# Antibody mutants against an archaeal DUF1858 domain-containing protein

Target: MTCGKITEDMNIREVIEKHPEVVHVFAKYNMGCVGCIAASFEKISDIAGAHGIDVKKFVEELNKAMKDN

Starting antibody Fv, heavy (HC) and light (LC) chains each numbered sequentially: VH: QVQLVQSGAEVRKPGASVKVSCKASGDVNKYDDVSWVRQAPGQGLEWMGSILPVLDSPAYAQKFQGRVTITADESTSTAYMELSSLRSEDTAIYYCARHGVVLLYFTSWGKGTLVTVSS VL: DIQMTQSPSTLSASIGDRVTITCRASEGINDYLAWYQQKPGKAPKLLIYKASTLQSGAPSRFSGSGSGTDFTLTISSLQPDDFATYYCQQTISLPLTFGGGTKLEIK

Structure prediction before any mutation:
Amino acid sequence: MTCGKITEDMNIREVIEKHPEVVHVFAKYNMGCVGCIAASFEKISDIAGAHGIDVKKFVEELNKAMKDN
Amino acid sequence: QVQLVQSGAEVRKPGASVKVSCKASGDVNKYDDVSWVRQAPGQGLEWMGSILPVLDSPAYAQKFQGRVTITADESTSTAYMELSSLRSEDTAIYYCARHGVVLLYFTSWGKGTLVTVSS
Amino acid sequence: DIQMTQSPSTLSASIGDRVTITCRASEGINDYLAWYQQKPGKAPKLLIYKASTLQSGAPSRFSGSGSGTDFTLTISSLQPDDFATYYCQQTISLPLTFGGGTKLEIK
Repeated sequence: MTCGKITEDMNIREVIEKHPEVVHVFAKYNMGCVGCIAASFEKISDIAGAHGIDVKKFVEELNKAMKDN
Repeated sequence: QVQLVQSGAEVRKPGASVKVSCKASGDVNKYDDVSWVRQAPGQGLEWMGSILPVLDSPAYAQKFQGRVTITADESTSTAYMELSSLRSEDTAIYYCARHGVVLLYFTSWGKGTLVTVSS
Repeated sequence: DIQMTQSPSTLSASIGDRVTITCRASEGINDYLAWYQQKPGKAPKLLIYKASTLQSGAPSRFSGSGSGTDFTLTISSLQPDDFATYYCQQTISLPLTFGGGTKLEIK
């Protein structure tokens, strides 16, 4: 059963707090320290946009990392 | 709960380096950051940097960038802080502390390691 | 960087007093604020996180309030064990920054 779905409008800090395993996705994109990134951006779409990352792909990877745990 | 055991007090001369260790035991969360916070005599608390051991991903306060190296050995639940080019104003108690990677408040603290820099 | 300004720097009070310590952030931090107690020769100890949530094991006479930029720590009836230095810390962003501390002394 799915625990819930991560969407691009969700707050980054709240997502990581609930699903700390998603930090591996942030590391994959070489986004620097996860705490710095979470503090700098409010929404998942904001961080993807700031790093030139396809938001849909990023969200899919976050959901995969959450479910694999 | 988590217990943090730090290495013993150190005395160094200016220009030298020091490396302090911090070993976690108990209910260790592998997704916690380990931070280093120092306190000079009679002064307040100053964050130096942190590391997320599961990713080997350090972050440093700009003041210490270039002089501090924070590392971790996930297999031994041990983090390390090395401070180089020591000055007398680096005399302080150096604490390790653990926190959630985005929670950023310190739920567990080591007892501190006194580092004295004197000629 | 977010600067944390704590006042007063020293506070004298008697057992049984209601004590209030304030902390101001240089920019909005929502409720991302923690309070620590530190006794001489000891590491700091977490008292309150998320501005108002009491840490497990902390005495119920401690309470925190505020959001945005202005925060308070209150001790409802001061006990002998409460004479210590108190620090606030913003928990919203790196670099992590602390207030300068409030030393609570016996009157």

All structures and binding changes here are computed predictions, not laboratory measurements.

## HC serine 57 to glycine, LC tyrosine 32 to phenylalanine

This mutant is thought to be far less able to bind than its parent, the starting design. In the parent, HC Ser57 grazes target Gly32 and Cys33, and LC Tyr32 rests against target Arg13. Both swaps remove a hydroxyl, and glycine also loosens the backbone. The mutant cannot be placed reliably on the target, so the cause stays open.

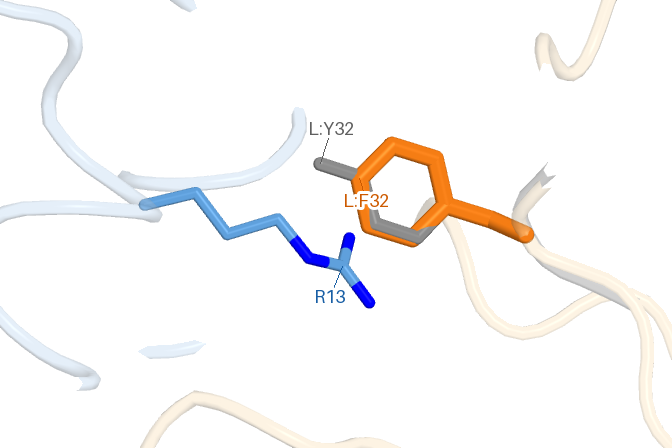
LC tyrosine 32 to phenylalanine, overlaid on the parent's pose near target Arg13, with the old side chain gray, the new one orange and target residues blue. In every panel, a dashed line is a polar contact in that particular model; the description keeps to bonds found in a majority of the models.

## HC proline 58 to threonine, HC leucine 103 to valine

Predicted affinity is greatly improved, and this mutant becomes the parent. HC Val103 lies against target Glu17 as leucine did, and neither residue at HC 58 makes steady contact. These contacts do not explain the gain. Replacing proline may let CDR-H2 settle differently, but neither swap is tested alone.

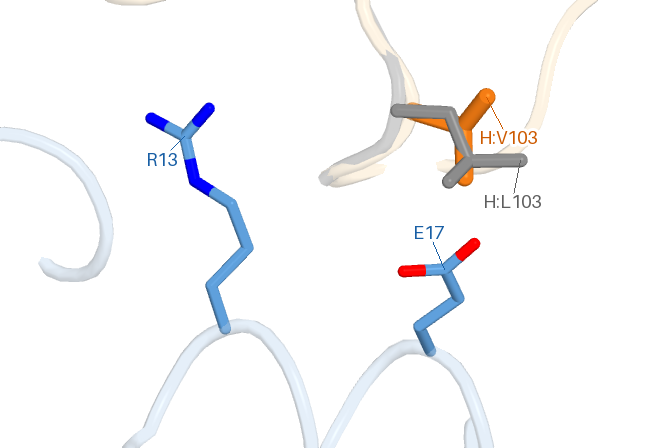
HC leucine 103 to valine, with target Arg13 and Glu17.

## HC valine 101 to isoleucine, HC valine 103 to leucine

The model flags this pair as probably looser than the parent, which stays. The longer HC Ile101 keeps target Val23 and reaches Ile16, but gives up Val34. HC Leu103 still meets target Glu17. Trading one hydrophobic partner for another need not pay, though either swap could be responsible.

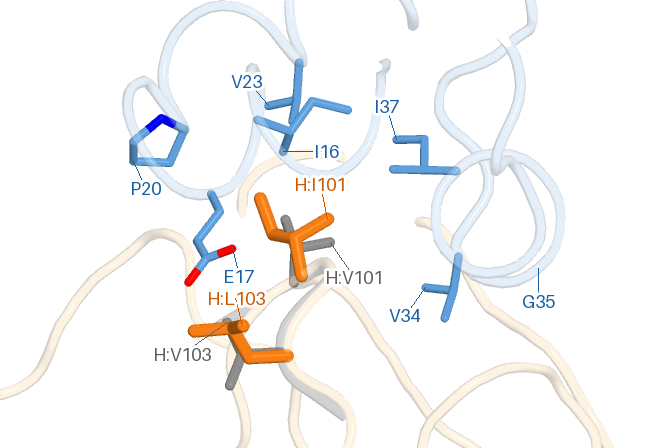
HC valine 101 to isoleucine and valine 103 to leucine, with target residues including Ile16, Glu17, Val23 and Val34.

## HC aspartate 33 to valine, HC valine 101 to isoleucine, HC valine 103 to leucine

This mutant is expected to gain affinity, and it becomes the parent. It differs from the previous mutant only at HC 33, so that swap earns the credit in this background. Aspartate made no steady contact, whereas valine lightly touches target Val34, which HC Ile101 has left. A nonpolar group probably suits that neighbor better than a charge that is costly to strip of water.

The pose also shifts. HC Ser57 gains a hydrogen bond to the target Val34 backbone, HC Leu55 reaches target Gly32, and LC Tyr32 meets target Phe41. HC Val102 leaves target Ala38, and LC Thr91 loses a backbone hydrogen bond with target Arg13.

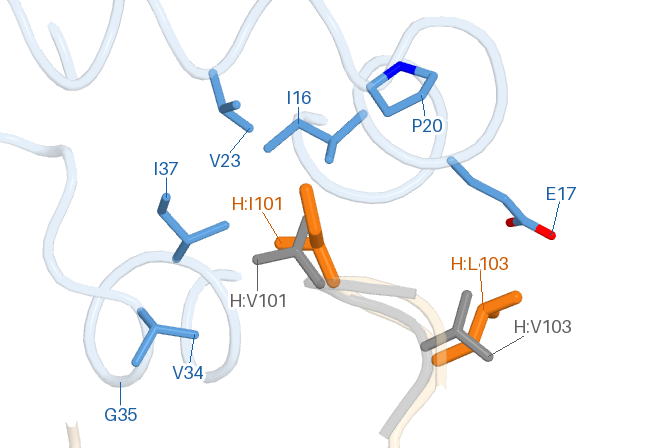
HC valine 101 to isoleucine and valine 103 to leucine, with target residues including Ile16, Glu17, Val23 and Val34.

## HC serine 57 to valine, LC tyrosine 32 to isoleucine

These swaps are thought to leave the antibody much less able to bind, and the parent stays. HC Ser57 hydrogen-bonds to the backbone of target Gly32 and Val34, which valine's side chain cannot do. Isoleucine removes the LC ring that lies against target Phe41. Either loss could matter, but there is no dependable pose to inspect.

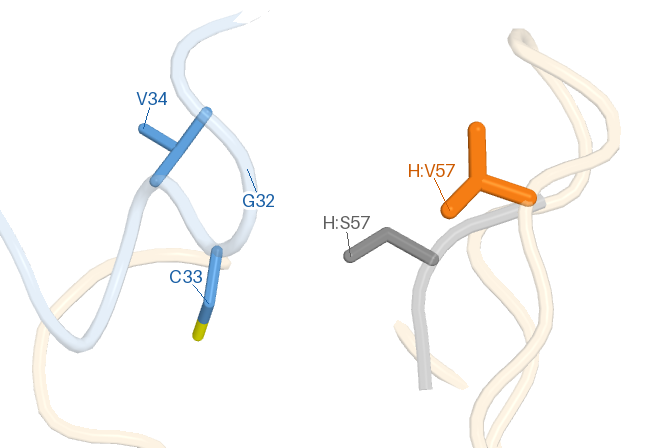
HC serine 57 to valine, with target Gly32, Cys33 and Val34.

## HC leucine 52 to valine, LC leucine 94 to phenylalanine

Predicted affinity is severely compromised, so neither swap is kept. In the parent, HC Leu52 sits against target Val34 and LC Leu94 against target Gly35. Valine may fall short, or phenylalanine may crowd the target backbone. Both are guesses, because the modelled binding mode is uncertain.

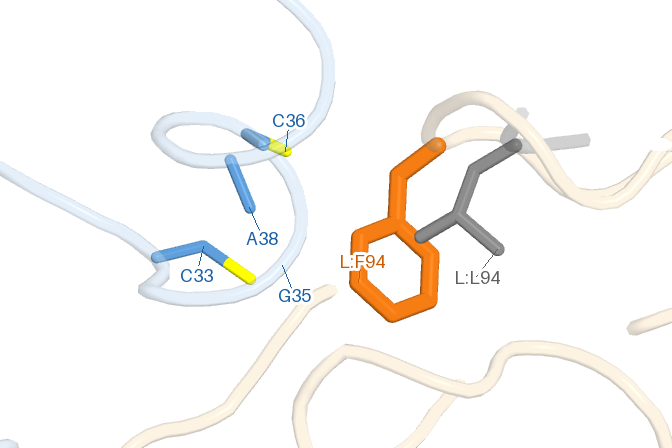
LC leucine 94 to phenylalanine, with target Cys33, Gly35, Cys36 and Ala38.

## HC leucine 55 to tyrosine, HC serine 57 to valine, HC isoleucine 101 to tyrosine

The model flags this mutant as probably far looser, and it is dropped. In the parent, HC Leu55 covers target Val23, His24, Ala27 and Gly32, while HC Ile101 meets target Ile16 and Val23. Adding rings here while removing the HC Ser57 hydroxyl may disturb both packing and hydrogen bonding. No trustworthy pose emerges.

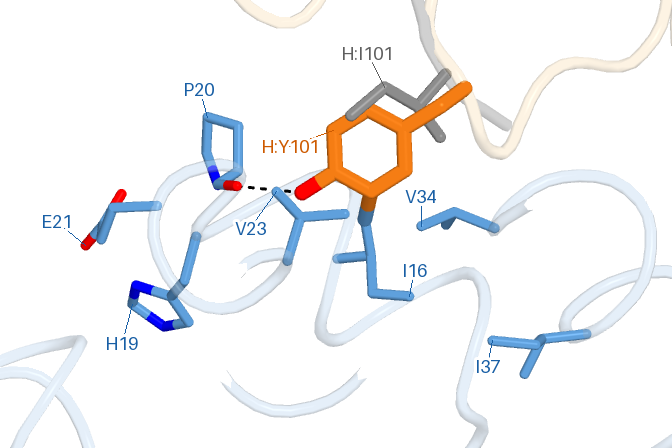
HC isoleucine 101 to tyrosine, with target residues including Ile16, Val23, Val34 and Ile37.

## LC asparagine 30 to glycine, LC leucine 94 to methionine

This mutant is expected to gain affinity, and both swaps pass into the new parent. LC Leu94 lay against target Gly35, whereas the flexible, unbranched methionine reaches target Val34, plausibly a better hydrophobic partner. LC 30 makes no steady contact before or after, though glycine could contribute through loop shape.

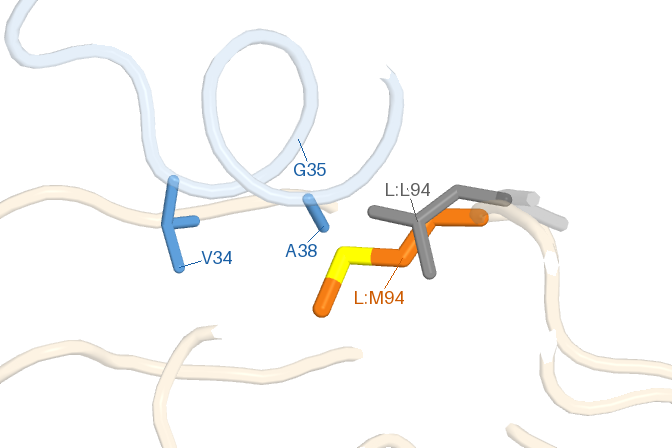
LC leucine 94 to methionine, with target Val34, Gly35 and Ala38.

## HC tyrosine 31 to arginine, HC serine 57 to tyrosine

This pair is thought to leave the antibody far less able to bind, and the parent stands. HC Tyr31 spreads over target Pro20, Glu21, Val23 and His24, and hydrogen-bonds to His24. Arginine might pair with Glu21 but lacks the aromatic face, and tyrosine may be too large for HC 57. The model settles on no convincing pose.

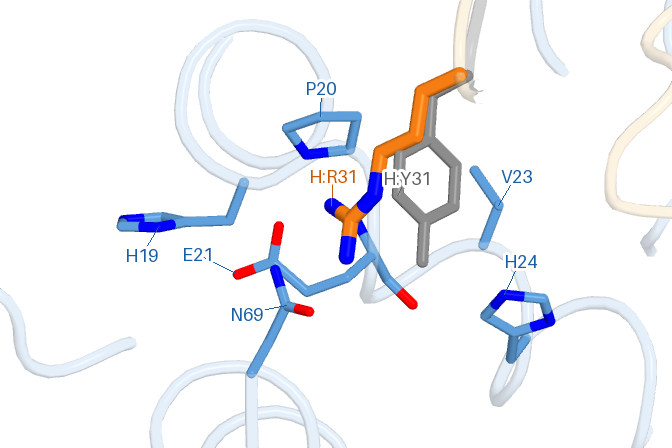
HC tyrosine 31 to arginine, overlaid on the parent's pose, with target residues including Pro20, Glu21, Val23 and His24.

## HC serine 57 to aspartate, HC leucine 104 to phenylalanine

Predicted affinity is sharply reduced, and the mutant is set aside. HC Asp57 touches target Cys33 and Val34 and keeps the hydrogen bond to the Val34 backbone, but loses the one to Gly32. Serine's hydroxyl can both donate and accept, while a carboxylate only accepts, which may matter here.

HC 104 moves from target Ala38 to Val34. HC Ile101 trades target Ile37 for Pro20, HC Leu55 leaves target Gly32, and HC Leu103 leaves target Glu17.

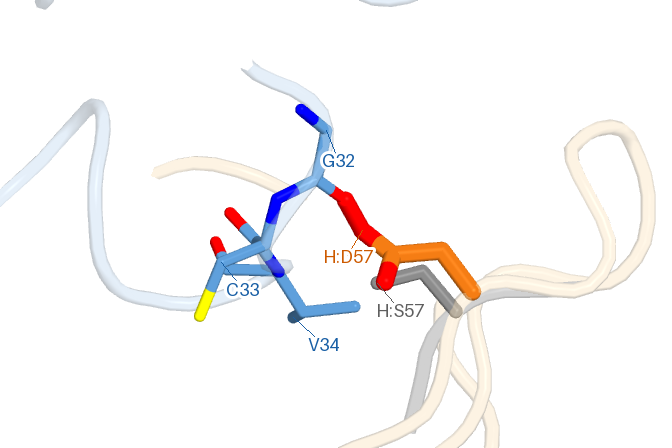
HC serine 57 to aspartate, with target Gly32, Cys33 and Val34.

## HC isoleucine 101 to tyrosine, HC leucine 103 to serine

The model flags this mutant as probably looser, so the parent stays. HC Tyr101 keeps target Ile16, Val23 and Ile37 and adds hydrogen bonds to the backbone of Gly32 and Cys33. HC Ser103 hydrogen-bonds to target Glu17 in place of leucine's packing. However, HC Val54 loses target His24, and HC Leu55 loses both Val23 and His24. The large ring may make its new bonds at its neighbors' expense.

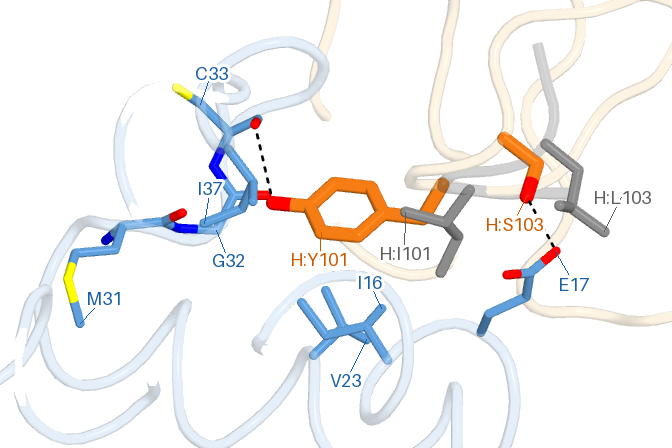
HC isoleucine 101 to tyrosine and leucine 103 to serine, with target residues including Ile16, Glu17, Gly32 and Cys33.

## HC leucine 55 to phenylalanine, HC leucine 103 to tyrosine

This mutant is expected to lose much affinity and is not kept. HC Phe55 touches the same target residues as leucine, and HC Tyr103 adds target Arg13 to Glu17. Meanwhile, HC Val54 leaves target His24, and HC Ser57 loses its hydrogen bond to target Gly32 and its packing against Val34. The extra bulk seems to unseat CDR-H2.

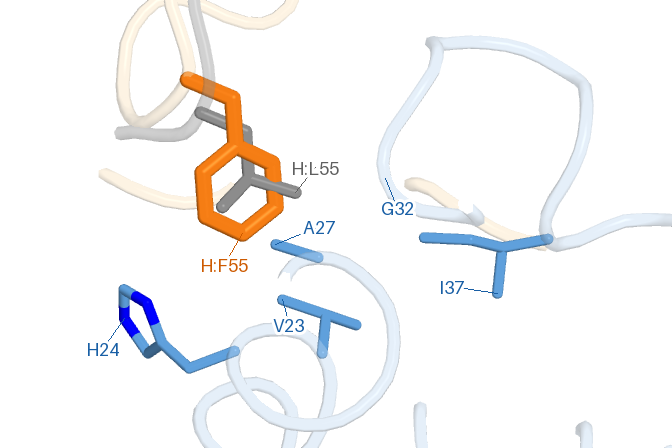
HC leucine 55 to phenylalanine, with target Val23, His24, Ala27, Gly32 and Ile37.

## HC tyrosine 31 to tryptophan, HC valine 102 to alanine, HC leucine 103 to arginine

These swaps are thought to leave the antibody less able to bind, and none is kept. HC Trp31 retains target Pro20, Glu21 and Val23 but loses His24, as does HC Val54. HC Ala102 keeps its backbone hydrogen bond with target Arg13 but no longer reaches Ile16. HC Arg103 gains a salt bridge with target Glu17, and LC Thr91 regains its bond with target Arg13, yet these apparently do not repay the losses.

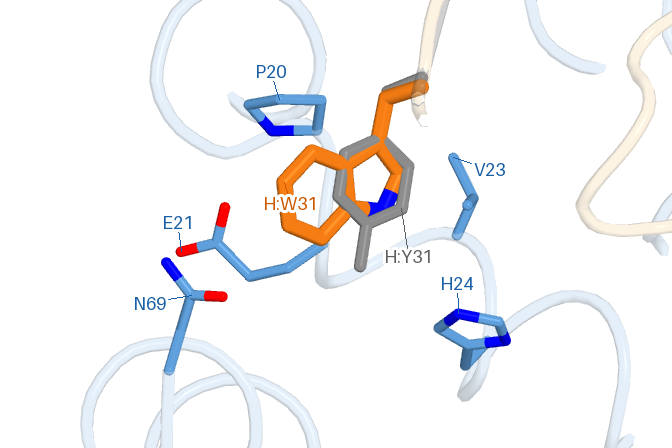
HC tyrosine 31 to tryptophan, with target residues including Pro20, Glu21, Val23 and His24.

## HC valine 54 to glutamine, HC isoleucine 101 to tyrosine, LC isoleucine 92 to lysine

Predicted affinity is heavily compromised, and the parent remains. HC Gln54 only brushes target His24, where valine packed, and HC Tyr31 loses its hydrogen bond there. HC Tyr101 again bonds to the backbone of target Gly32 and Cys33, perhaps competing with HC Ser57, which loses its Gly32 bond and Val34 packing. LC Lys92 gives up target Phe41 for Ala39 and a backbone hydrogen bond with Arg13. The damage may well be shared.

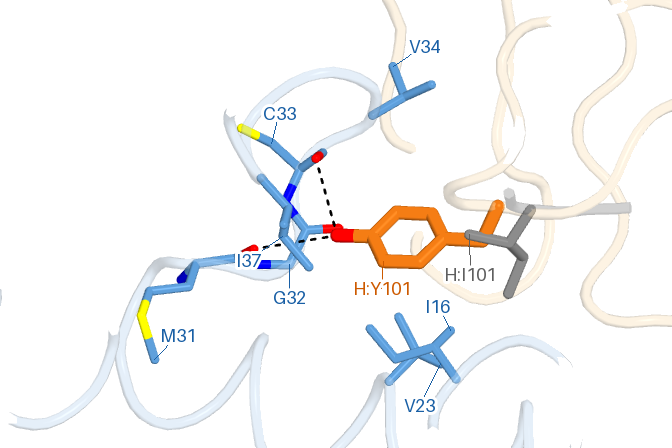
HC isoleucine 101 to tyrosine, with target residues including Ile16, Val23, Gly32 and Cys33.

## HC tyrosine 31 to arginine, HC threonine 58 to serine, HC leucine 103 to phenylalanine

The model flags this mutant as probably much looser, and it is dropped. The swaps remove the HC Tyr31 ring beside target His24, trim a residue that skims target Val34, and put a ring where HC Leu103 meets target Glu17. As with the earlier HC Arg31 mutant, the placement is unreliable, which casts suspicion on arginine without isolating it.

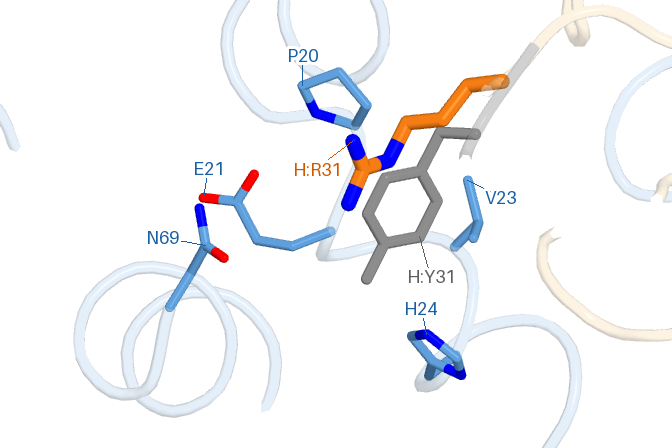
HC tyrosine 31 to arginine, with target residues including Pro20, Glu21, Val23 and His24.

## HC alanine 59 to threonine, LC methionine 94 to leucine

This mutant is expected to lose affinity, so the parent stays. LC Leu94 falls back from target Val34 to Gly35, and HC 59 shifts its light touch from target Val34 to Cys33 and Gly35. HC Val33 also leaves target Val34, while HC Leu55 and HC Ser57 lose their hold on target Gly32. This supports a role for LC Met94, although threonine may contribute to the loss.

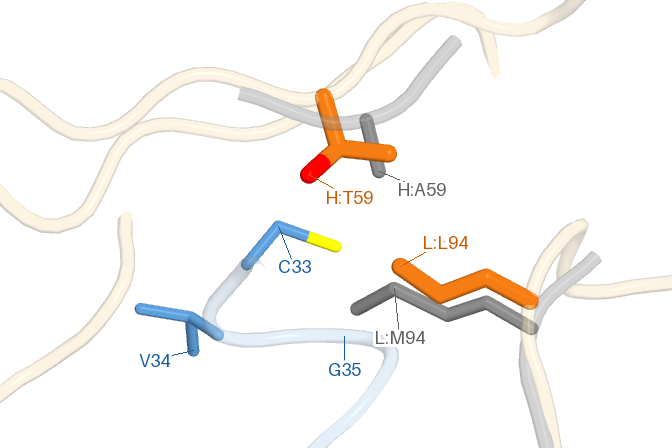
LC methionine 94 to leucine and HC alanine 59 to threonine, with target Cys33, Val34 and Gly35.

## HC leucine 103 to methionine, HC leucine 104 to arginine, LC threonine 91 to arginine

These swaps are thought to leave the antibody less able to bind, and they are not kept. The HC positions exchange partners: HC 103 moves from target Glu17 to Ala38, and HC 104 leaves target Ala38 to form a salt bridge with Glu17. LC Arg91 loses threonine's faint contact with target Arg13, possibly through charge repulsion. Again, a salt bridge comes without a net predicted gain.

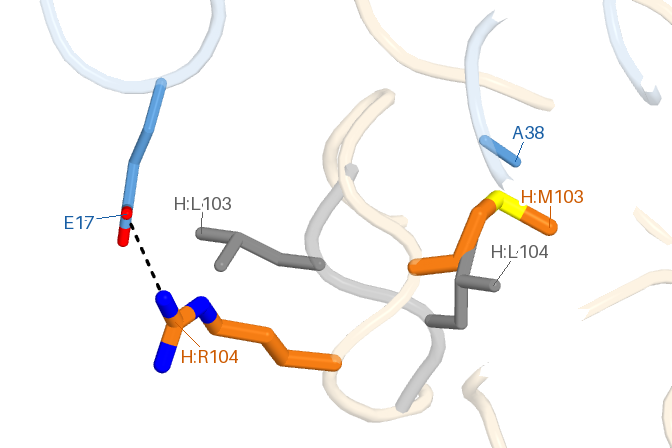
HC leucine 104 to arginine and leucine 103 to methionine, with target Glu17 and Ala38.

## HC tyrosine 31 to histidine, HC serine 57 to asparagine

Predicted affinity is greatly reduced, and the parent stands. The smaller HC His31 keeps target Pro20 and Glu21 but loses Val23 and His24. HC Asn57, like aspartate, touches target Cys33 and Val34 and bonds to the Val34 backbone, but not to Gly32. Because asparagine can donate hydrogen bonds, serine's advantage may lie in its size and geometry.

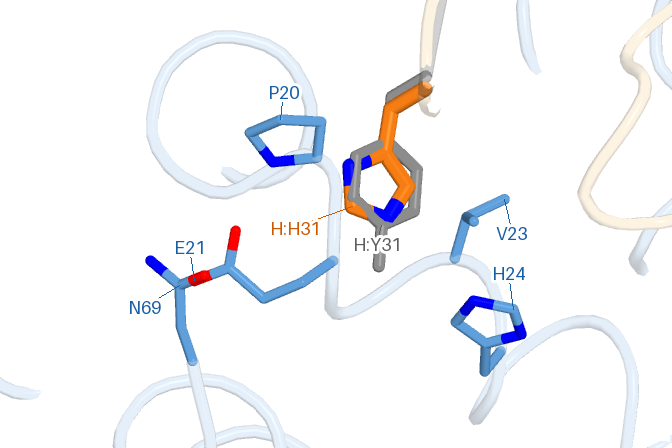
HC tyrosine 31 to histidine, with target residues including Pro20, Glu21, Val23 and His24.

## What the target wants

The best design carries HC Val33, Thr58 and Ile101 with LC Gly30 and Met94, and HC 103 is back to leucine. It has a confidently modelled interface and is predicted to bind far better than the starting design.

Final sequence: VH: QVQLVQSGAEVRKPGASVKVSCKASGDVNKYDVVSWVRQAPGQGLEWMGSILPVLDSTAYAQKFQGRVTITADESTSTAYMELSSLRSEDTAIYYCARHGIVLLYFTSWGKGTLVTVSS VL: DIQMTQSPSTLSASIGDRVTITCRASEGIGDYLAWYQQKPGKAPKLLIYKASTLQSGAPSRFSGSGSGTDFTLTISSLQPDDFATYYCQQTISMPLTFGGGTKLEIK

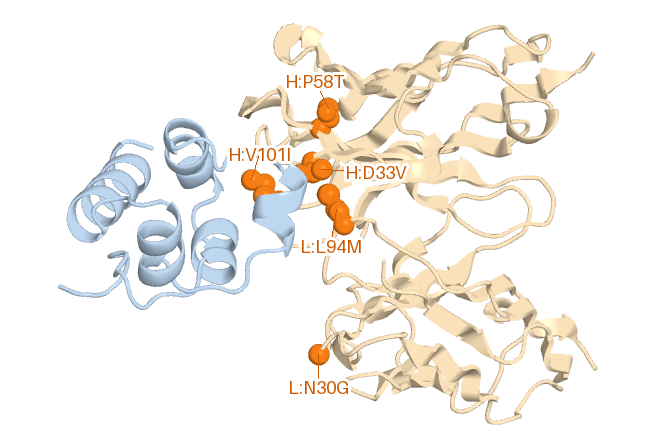
The final complex, with the target pale blue, the antibody pale orange and side chains that differ from the start as orange spheres.

The predictions favor nonpolar side chains around target Val34, supplied by HC Val33, HC Leu52 and LC Met94. Valine over aspartate at HC 33 is the only isolated swap, so the other preferences are less certain.

Along the target helix, they favor tyrosine at HC 31 for its broad face and hydrogen bond to target His24, backed by aliphatic HC Val54 and Leu55. HC Ile101 covers target Ile16, Val23 and Ile37, while HC Val102 holds target Arg13, Ile16 and Glu17. HC Leu103 and Leu104 meet target Glu17 and Ala38, and LC Tyr32 and Ile92 share target Phe41. HC 57 appears to need a small hydroxyl against the backbone of target Gly32 and Val34, since every mutant that replaces this serine is predicted to be far weaker.

The predictions argue against replacing HC Tyr31 or Ser57, against aromatic rings at HC 55, 101, 103 or 104, and against giving up close packing to gain a hydrogen bond or a salt bridge with target Glu17.